# A nanobody against the anti-sigma F factor antagonist

The nanobody covers a patch where loops meet helix ends on the anti-sigma F factor antagonist from Alicyclobacillaceae. This surface offers an aspartate, a lysine, exposed backbone and some nonpolar side chains.

Target sequence: MKVQIETMNRGAMMVATLHGELDHHAAENVRGTLDREIEATKVDCLILDLRGVTFMDSSGLGVILGRYKKMQAISGELVVTSLSKPVERLFEMSGLHKIMKIYKDRETAIKALKEVTK

Starting nanobody: EVQLVESGGGLVQPGGSLRLSCAASGRTSSIFREAWFRQAPGQEREFVAGIRVDSGWTLYADSVRGRFTNSRDNSKNTLYLQMNSLRAEDTAVYYCAATLTYKYKNRESLGYYDYWGQGTLVTVSS

Here is the predicted structure of the unmutated complex.
């Protein structure tokens, strides 16, 4: 599991791109990386780009939900993009699609968030 | 270390417009976030709009989204609130607030901000 961090809008927006399997083995490292970067960038909006995520289990869902709650605690925003069909089905079964916004790709999410102040 | 002075309040008819200003002085280069709050008679002070100074990223309360525009002139250290389509329920004392630091807490809460102006009264009445 690899995590790439890109910041934009002078740190107000962060795109975290995940590659590989987001499972029990990867969950703690991904959580730790995301938490450190959220604090370091003082981010207002976090985009999780999951296009490279080939597998996800309940541990992976927990990482995403936990980051969602972390962003909500500061009146920030978390959105996800580029879900594969298996991951999309997992989001639907768990109800996460009712909680957070899902975009087709990062470009769509970035455009929407720059044009809407939430 | 930071002083905030609001201006631009007044009497306006429903549907009208008004622009508030908040001039910052002191350690203005250290300001991380600024916000507008308002307090109507008998109500708690509530969040209206906030801005992250370095990026211009703006957050609005649902009650004002689409009607109010929060902006900042960083060269003048002045925060503006353009209020359009005003309603009677917008009547309140409007306060400018600022913080110099990132805090892990709700950015719409009063406790997020350390510096406050004295307020400017906006009355929306026919």
């Amino acid at each position: 599991m690899k995590v790439q961090i890109e910041t934009m809008n002078r740190g107000a927006m962060m795109v975290a791109t995940l590659h590989g399997e987001l499972d029990h083995h990867a969950a703690e490292n991904v959580r730790g990386t995301l938490d450190r970067e959220i604090e370091a960038t003082k981010v207002d909006c976090l985009i999780l780009d999951l296009r490279g995520v080939t597998f996800m289990d309940s541990s992976g869902l927990g990482v995403i939900l936990g980051r969602y709650k972390k962003m909500q605690a500061i009146s920030g925003e978390l959105v996800v993009t580029s879900l594969s069909k298996p991951v999309e089905r997992l989001f639907e079964m768990s109800g996460l699609h009712k909680i957070m916004k899902i975009y087709k790709d990062r470009e769509t999410a970035i455009k929407a968030l720059k044009e809407v102040t939430k | 270390e930071v002083q905030l002075v609001e201006s631009g309040g007044g009497l306006v008819q429903p549907g009208g417009s008004l622009r508030l200003s908040c001039a910052a002085s002191g350690r203005t280069s250290s300001i991380f976030r600024e916000a507008w709050f308002r307090q109507a008679p008998g109500q708690e002070r509530e969040f209206v709009a906030g801005i992250r100074v370095d990026s211009g990223w703006t957050l609005y309360a649902d009650s004002v989204r689409g009607r109010f525009t929060n902006s900042r002139d960083n060269s003048k250290n002045t925060l503006y609130l353009q209020m359009n389509s005003l309603r009677a329920e917008d009547t309140a004392v409007y306060y400018c607030a600022a913080t110099l630091t990132y805090k892990y807490k709700n950015r719409e809460s009063l406790g997020y901000y350390d510096y406050w102006g004295q307020g400017t009264l906006v009355t929306v009445s026919s």

Nothing here is measured: a model predicts every structure and every effect on binding. Numbering runs sequentially along each chain, without an antibody scheme. Mutations are always in the binder, and each trial is compared with the parent, the best design so far.

## Trial 1: R52S/S55N

Problem: In CDR2, R52 forms a salt bridge with target D44, hydrogen-bonds to the backbone of target R10 and K42, and touches target A12. S55 rests against target N9. What follows when they become serine and asparagine?

Solution: Predicted affinity falls sharply, and no reliable pose emerges. Serine probably cannot reach arginine's partners, though either mutation could contribute.

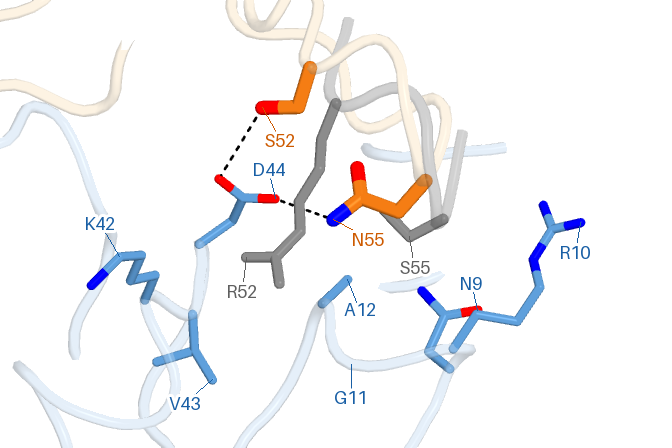
R52S/S55N near target N9, R10, K42 and D44, with old side chains gray, new ones orange and target residues blue. In every panel, a dashed line is a polar contact in that particular model; a bond that most other predictions lack is treated as absent in the text.

## Trial 2: Y102F

Problem: Y102 in CDR3 lies against target K42. Does its hydroxyl matter?

Solution: Removing it is predicted to diminish binding. F102 keeps target K42 and adds I74, and binder R107 gains packing against target S75, but binder R52 loses its bond to target R10. The hydroxyl may help position the ring.

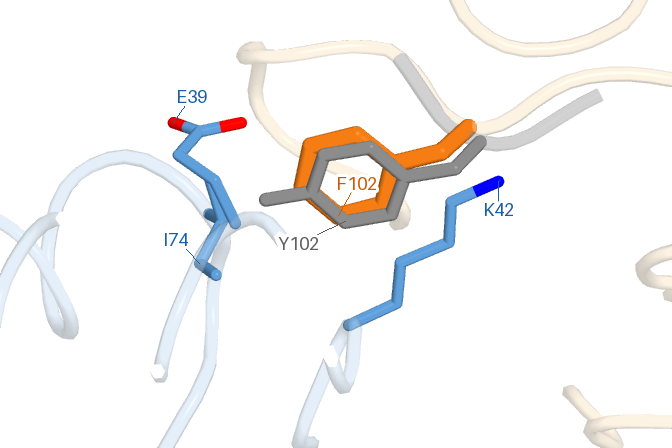
Y102F beside target E39, K42 and I74.

## Trial 3: W57E/E108L

Problem: W57 in CDR2 spreads across target A12, M13, D44, C45 and L113, while E108 in CDR3 touches target S75. How do glutamate and leucine fare?

Solution: The modelled interface deteriorates severely, leaving no dependable pose. Replacing a broad ring with a negative charge near target D44 is a plausible cause, though not isolated here.

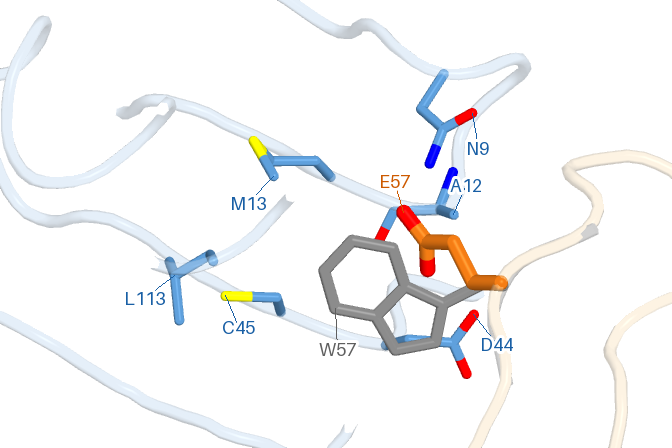
W57E overlaid on the parent's pose, near target A12, D44, C45 and L113.

## Trial 4: R52Y/L59V

Problem: R52 ties CDR2 to target D44 and nearby backbone, whereas L59 only grazes target S75. What do tyrosine and valine do here?

Solution: Predicted affinity decreases greatly, and the binder cannot be placed with confidence. Tyrosine cannot form the salt bridge, which may matter more than the accompanying valine.

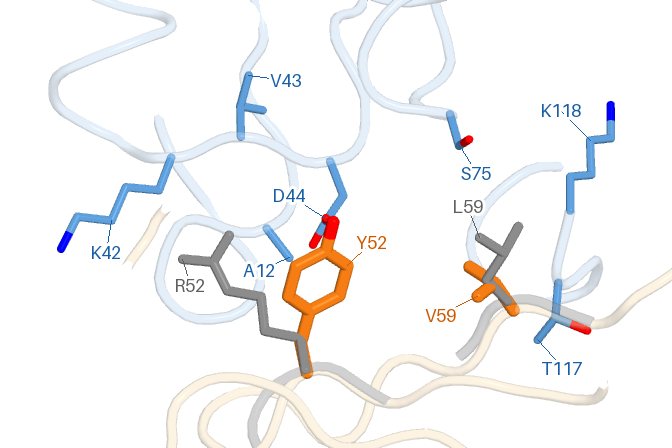
R52Y/L59V overlaid on the parent's pose, near target K42, D44 and S75.

## Trial 5: Y102M

Problem: The ring of Y102 contacts target K42. What happens with a flexible methionine instead?

Solution: Predicted affinity falls steeply, with no trustworthy pose. A flat, rigid ring probably supports the lysine's hydrocarbon stem better.

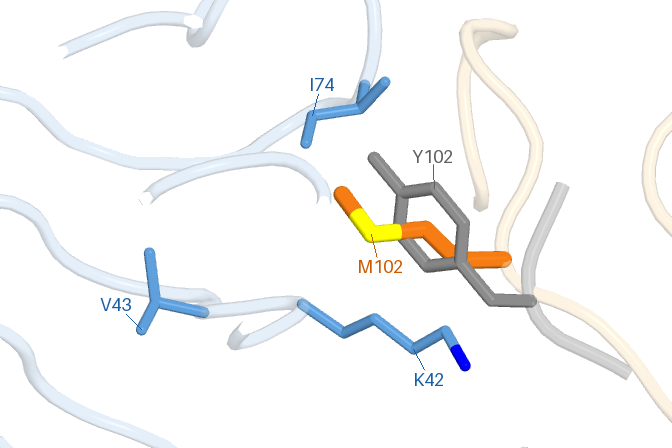
Y102M beside target K42, V43 and I74.

## Trial 6: F32D/S55L

Problem: F32 in CDR1 brushes target K42, and S55 meets target N9. What comes of aspartate and leucine?

Solution: The pair is predicted to diminish binding greatly. Without a reliable pose, the cause is uncertain: ring loss at 32 and crowding at 55 are both possible.

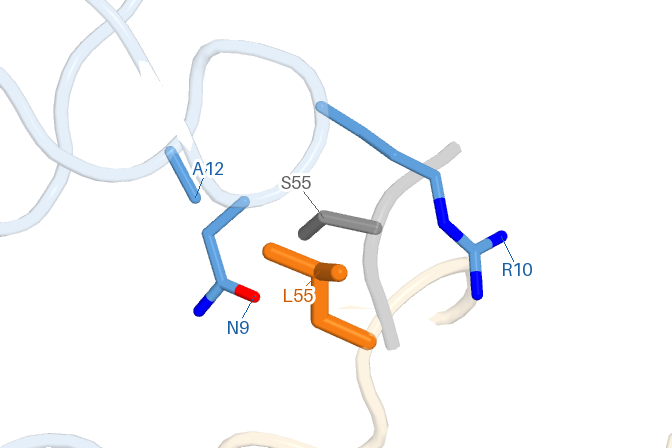
S55L beside target N9, R10 and A12.

## Trial 7: R107I/E108K

Problem: R107 in CDR3 forms a salt bridge with target D44, touches target I74, and hydrogen-bonds to the backbone of target I74 and S75. E108 also meets that serine. What if they become isoleucine and lysine?

Solution: Predicted affinity rises, and both mutations enter the parent. I107 packs against target I74 and bonds to it backbone to backbone, while K108 keeps target S75. Binder T58 gains a hydrogen bond to target T117's backbone, although R52 loses target R10 and W57 loses target M13 and L113. A snug nonpolar fit may outweigh the lost salt bridge, but neither mutation can be credited alone.

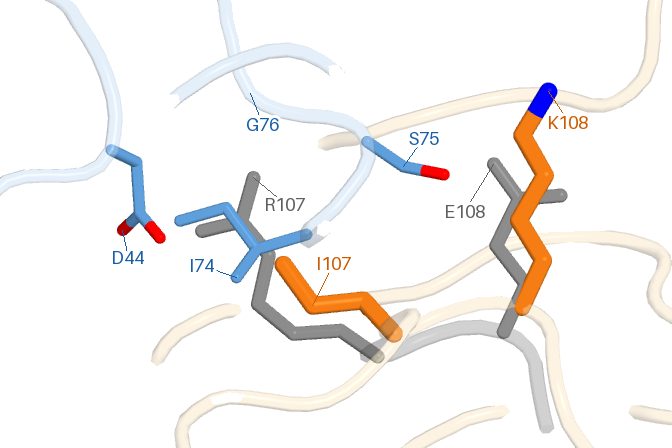
R107I/E108K beside target D44, I74, S75 and G76.

## Trial 8: Y102E

Problem: Y102 leans on the positively charged target K42. How does a negative glutamate compare?

Solution: The modelled interface deteriorates drastically, and no convincing pose remains. An exposed charge pair apparently cannot replace ring packing.

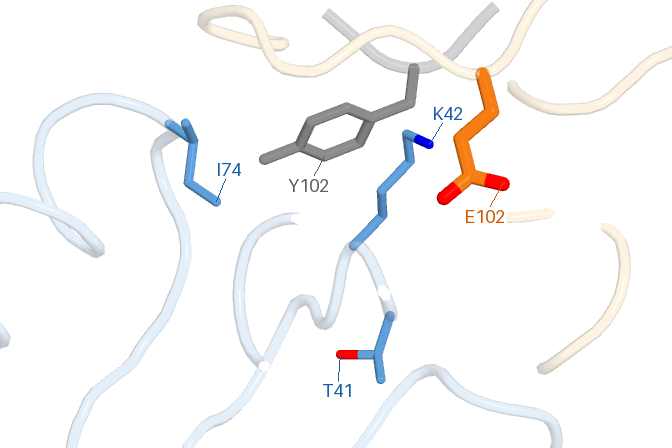
Y102E beside target T41, K42 and I74.

## Trial 9: R52L/D54L

Problem: R52 engages target A12, D44 and the K42 backbone, while its CDR2 neighbour D54 skims target R10. What is the effect of two leucines?

Solution: Predicted affinity decreases sharply, with no credible pose. Leucine lacks arginine's charge and hydrogen-bond donors, a likely cost, although D54L may share the blame.

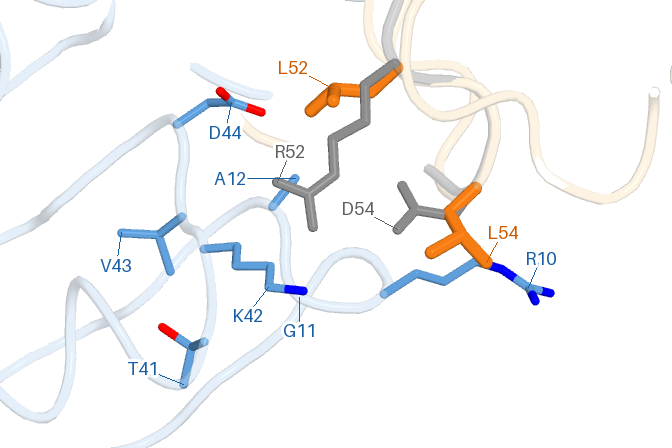
R52L/D54L overlaid on the parent's pose, near target R10, A12, K42 and D44.

## Trial 10: W57F/K108G

Problem: W57 now covers target D44, C45 and T117, and K108 touches target S75. What do phenylalanine and glycine bring?

Solution: Together they are predicted to diminish binding severely, and the binder's placement becomes uncertain. The smaller ring may cover too little, and glycine may loosen CDR3.

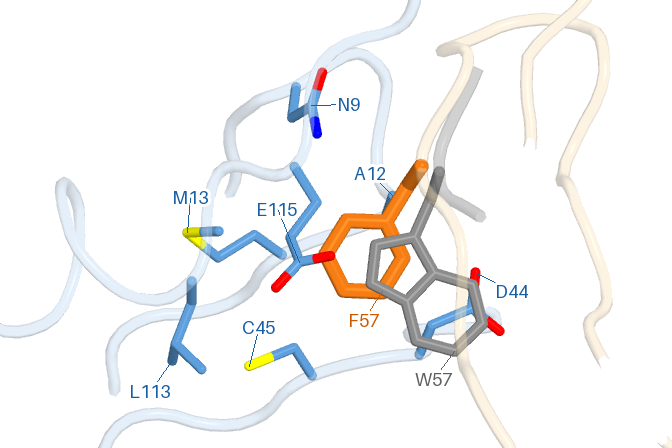
W57F near target A12, D44, C45 and L113.

## Trial 11: W57L

Problem: W57 lays an aromatic face over target D44, C45 and T117. What happens with leucine, also hydrophobic?

Solution: Predicted affinity falls a long way. L57 reaches only target D44, and binder I107 loses both its packing and its backbone bond with target I74. Tryptophan's breadth seems to help seat CDR3 as well.

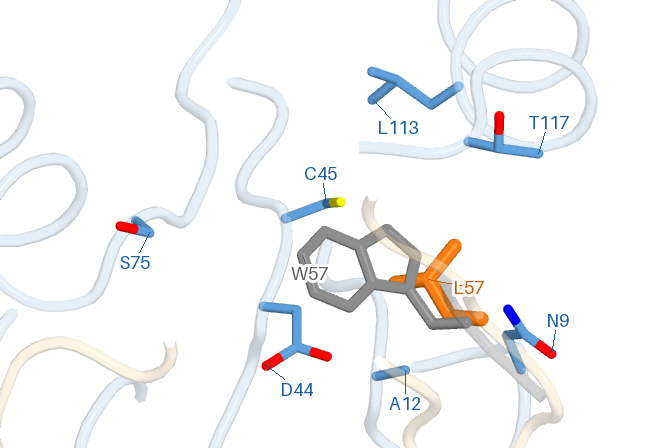
W57L near target D44, C45 and T117.

## Trial 12: Y104L

Problem: Y104 in CDR3 rests on target K70 and I74 and hydrogen-bonds to that lysine's backbone. How does leucine fare?

Solution: The mutation is predicted to boost binding and joins the parent. L104 contacts target E39 and I74, while binder Y102 gains packing against target V43 and a hydrogen bond to its backbone. Removing the bulky ring may let the loop settle.

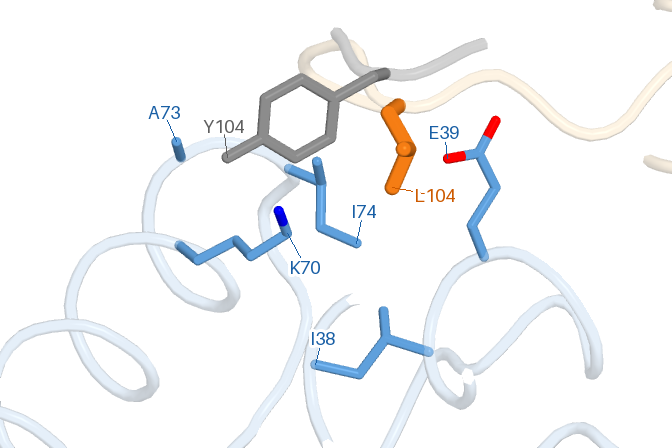
Y104L among target E39, K70 and I74.

## Trial 13: W57Y

Problem: W57 still spans target D44, C45 and T117. What changes with tyrosine, another polar aromatic?

Solution: Predicted affinity decreases greatly. Y57 touches the same residues, but packing is lost between binder Y102 and target V43, and between binder I107 and target I74. The different ring shape may shift the whole binder.

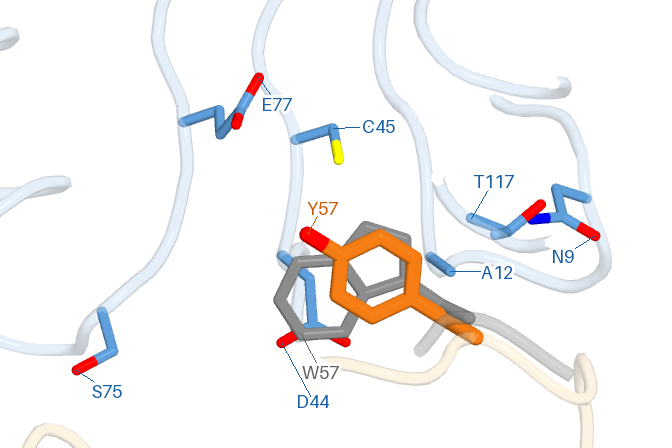
W57Y near target D44, C45 and T117.

## Trial 14: F32E

Problem: F32 now sits against target K42. What does glutamate do beside this lysine?

Solution: The modelled interface deteriorates badly, yielding no reliable pose. As at binder position 102, the lysine appears to favor a ring over an opposite charge.

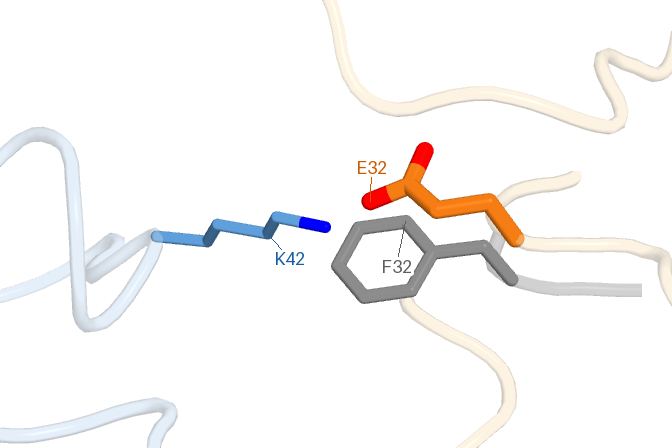
F32E beside target K42.

## Trial 15: L104N

Problem: L104 contacts target E39 and I74. What about asparagine, similar in size but polar?

Solution: Predicted affinity is essentially unchanged, and the parent keeps leucine. N104 only grazes target I74, and binder Y102 loses its contacts with target V43. These contacts thus seem dispensable, suggesting that Y104L helps mainly by removing tyrosine.

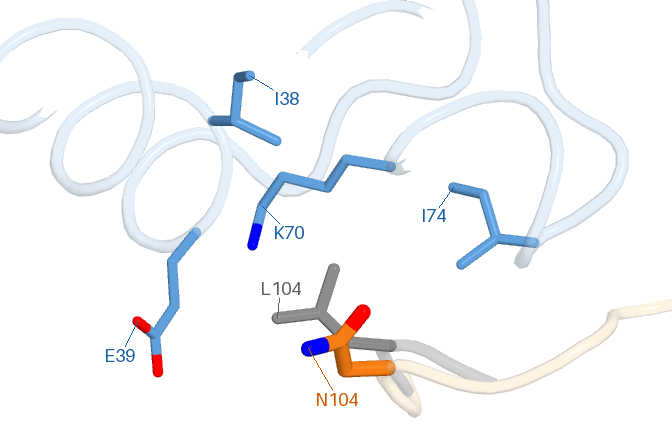
L104N among target I38, E39, K70 and I74.

## Trial 16: L104H/N106S

Problem: L104 touches target E39 and I74, and N106, also in CDR3, hydrogen-bonds to target S75. What follows from histidine and serine?

Solution: Predicted affinity falls sharply. H104 hydrogen-bonds to target E39, and S106 to target S75 and the A73 backbone. However, binder I107 loses its backbone bond to target I74, and binder Y102 leaves target V43. The new bonds may pull the loop out of position, with either mutation responsible.

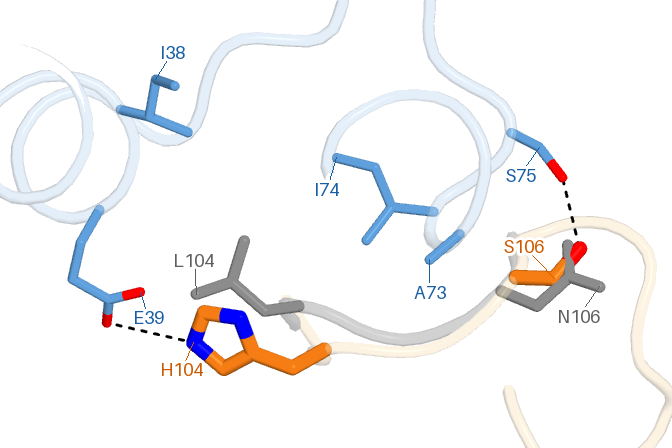
L104H/N106S near target E39, A73, I74 and S75.

## Trial 17: W57Y/I107V

Problem: W57 covers target D44, C45 and T117, while I107 holds target I74 through side chain and backbone. How do the smaller tyrosine and valine compare?

Solution: They are predicted to diminish binding greatly. Y57 misses target T117, V107 scarcely reaches target I74 and S75, and binder Y102 loses packing against target V43. W57Y is very costly alone, so valine's share is unclear.

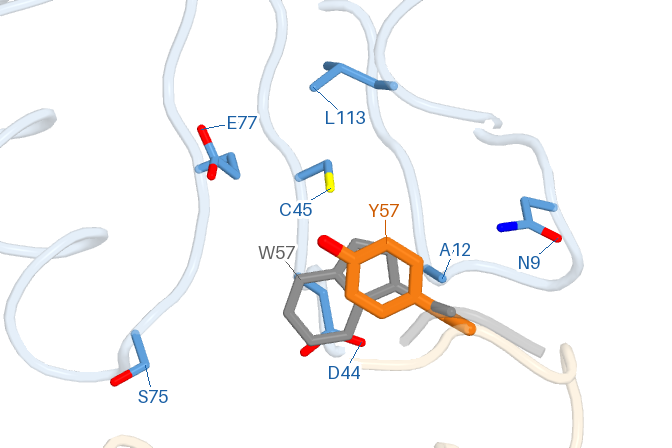
W57Y near target A12, D44 and C45.

## Trial 18: I107Y

Problem: I107 nestles against target I74, their backbones hydrogen-bonded. What does a larger tyrosine do?

Solution: The modelled interface deteriorates severely. Y107 touches target I74 and S75 and bonds to the latter's backbone, but the backbone pairing with target I74 disappears. The ring probably holds the chains too far apart.

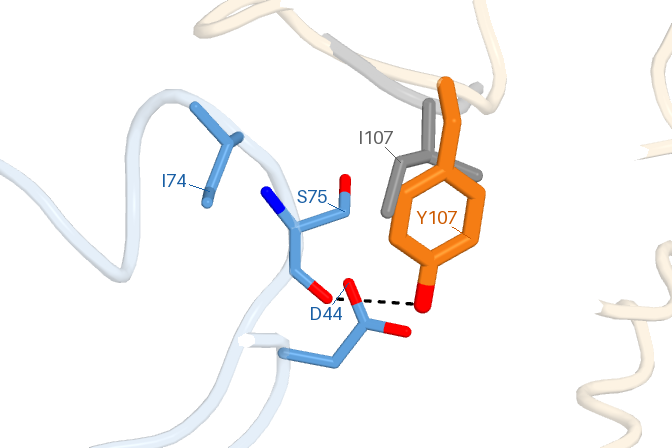
I107Y beside target D44, I74 and S75.

## The final design: Y104L/R107I/E108K

The best design carries Y104L/R107I/E108K. Its predicted affinity is far above that of the start, and its modelled interface is moderately confident.

Final nanobody: EVQLVESGGGLVQPGGSLRLSCAASGRTSSIFREAWFRQAPGQEREFVAGIRVDSGWTLYADSVRGRFTNSRDNSKNTLYLQMNSLRAEDTAVYYCAATLTYKLKNIKSLGYYDYWGQGTLVTVSS

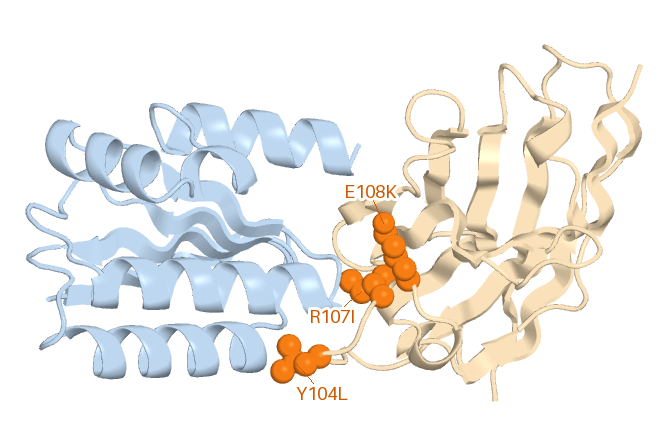
The final complex, with the target pale blue, the binder pale orange and the Y104L/R107I/E108K side chains as orange spheres.

## What this target wants

Around target D44, the predictions favor salt bridges from binder R33 and R52, with the broad ring of W57 alongside. The case for tryptophan is strongest, since leucine and tyrosine are each costly alone. Binder R52 changes only in pairs, and R33 is untested.

Target K42 appears to want aromatic neighbours, binder F32 and Y102. Along target I74 and S75, the predictions favor binder I107 together with K108, preserved backbone pairing, and a medium-sized leucine or asparagine at 104.

They disfavor acids at binder positions 32 and 102, smaller side chains at 57, and tyrosine at 107.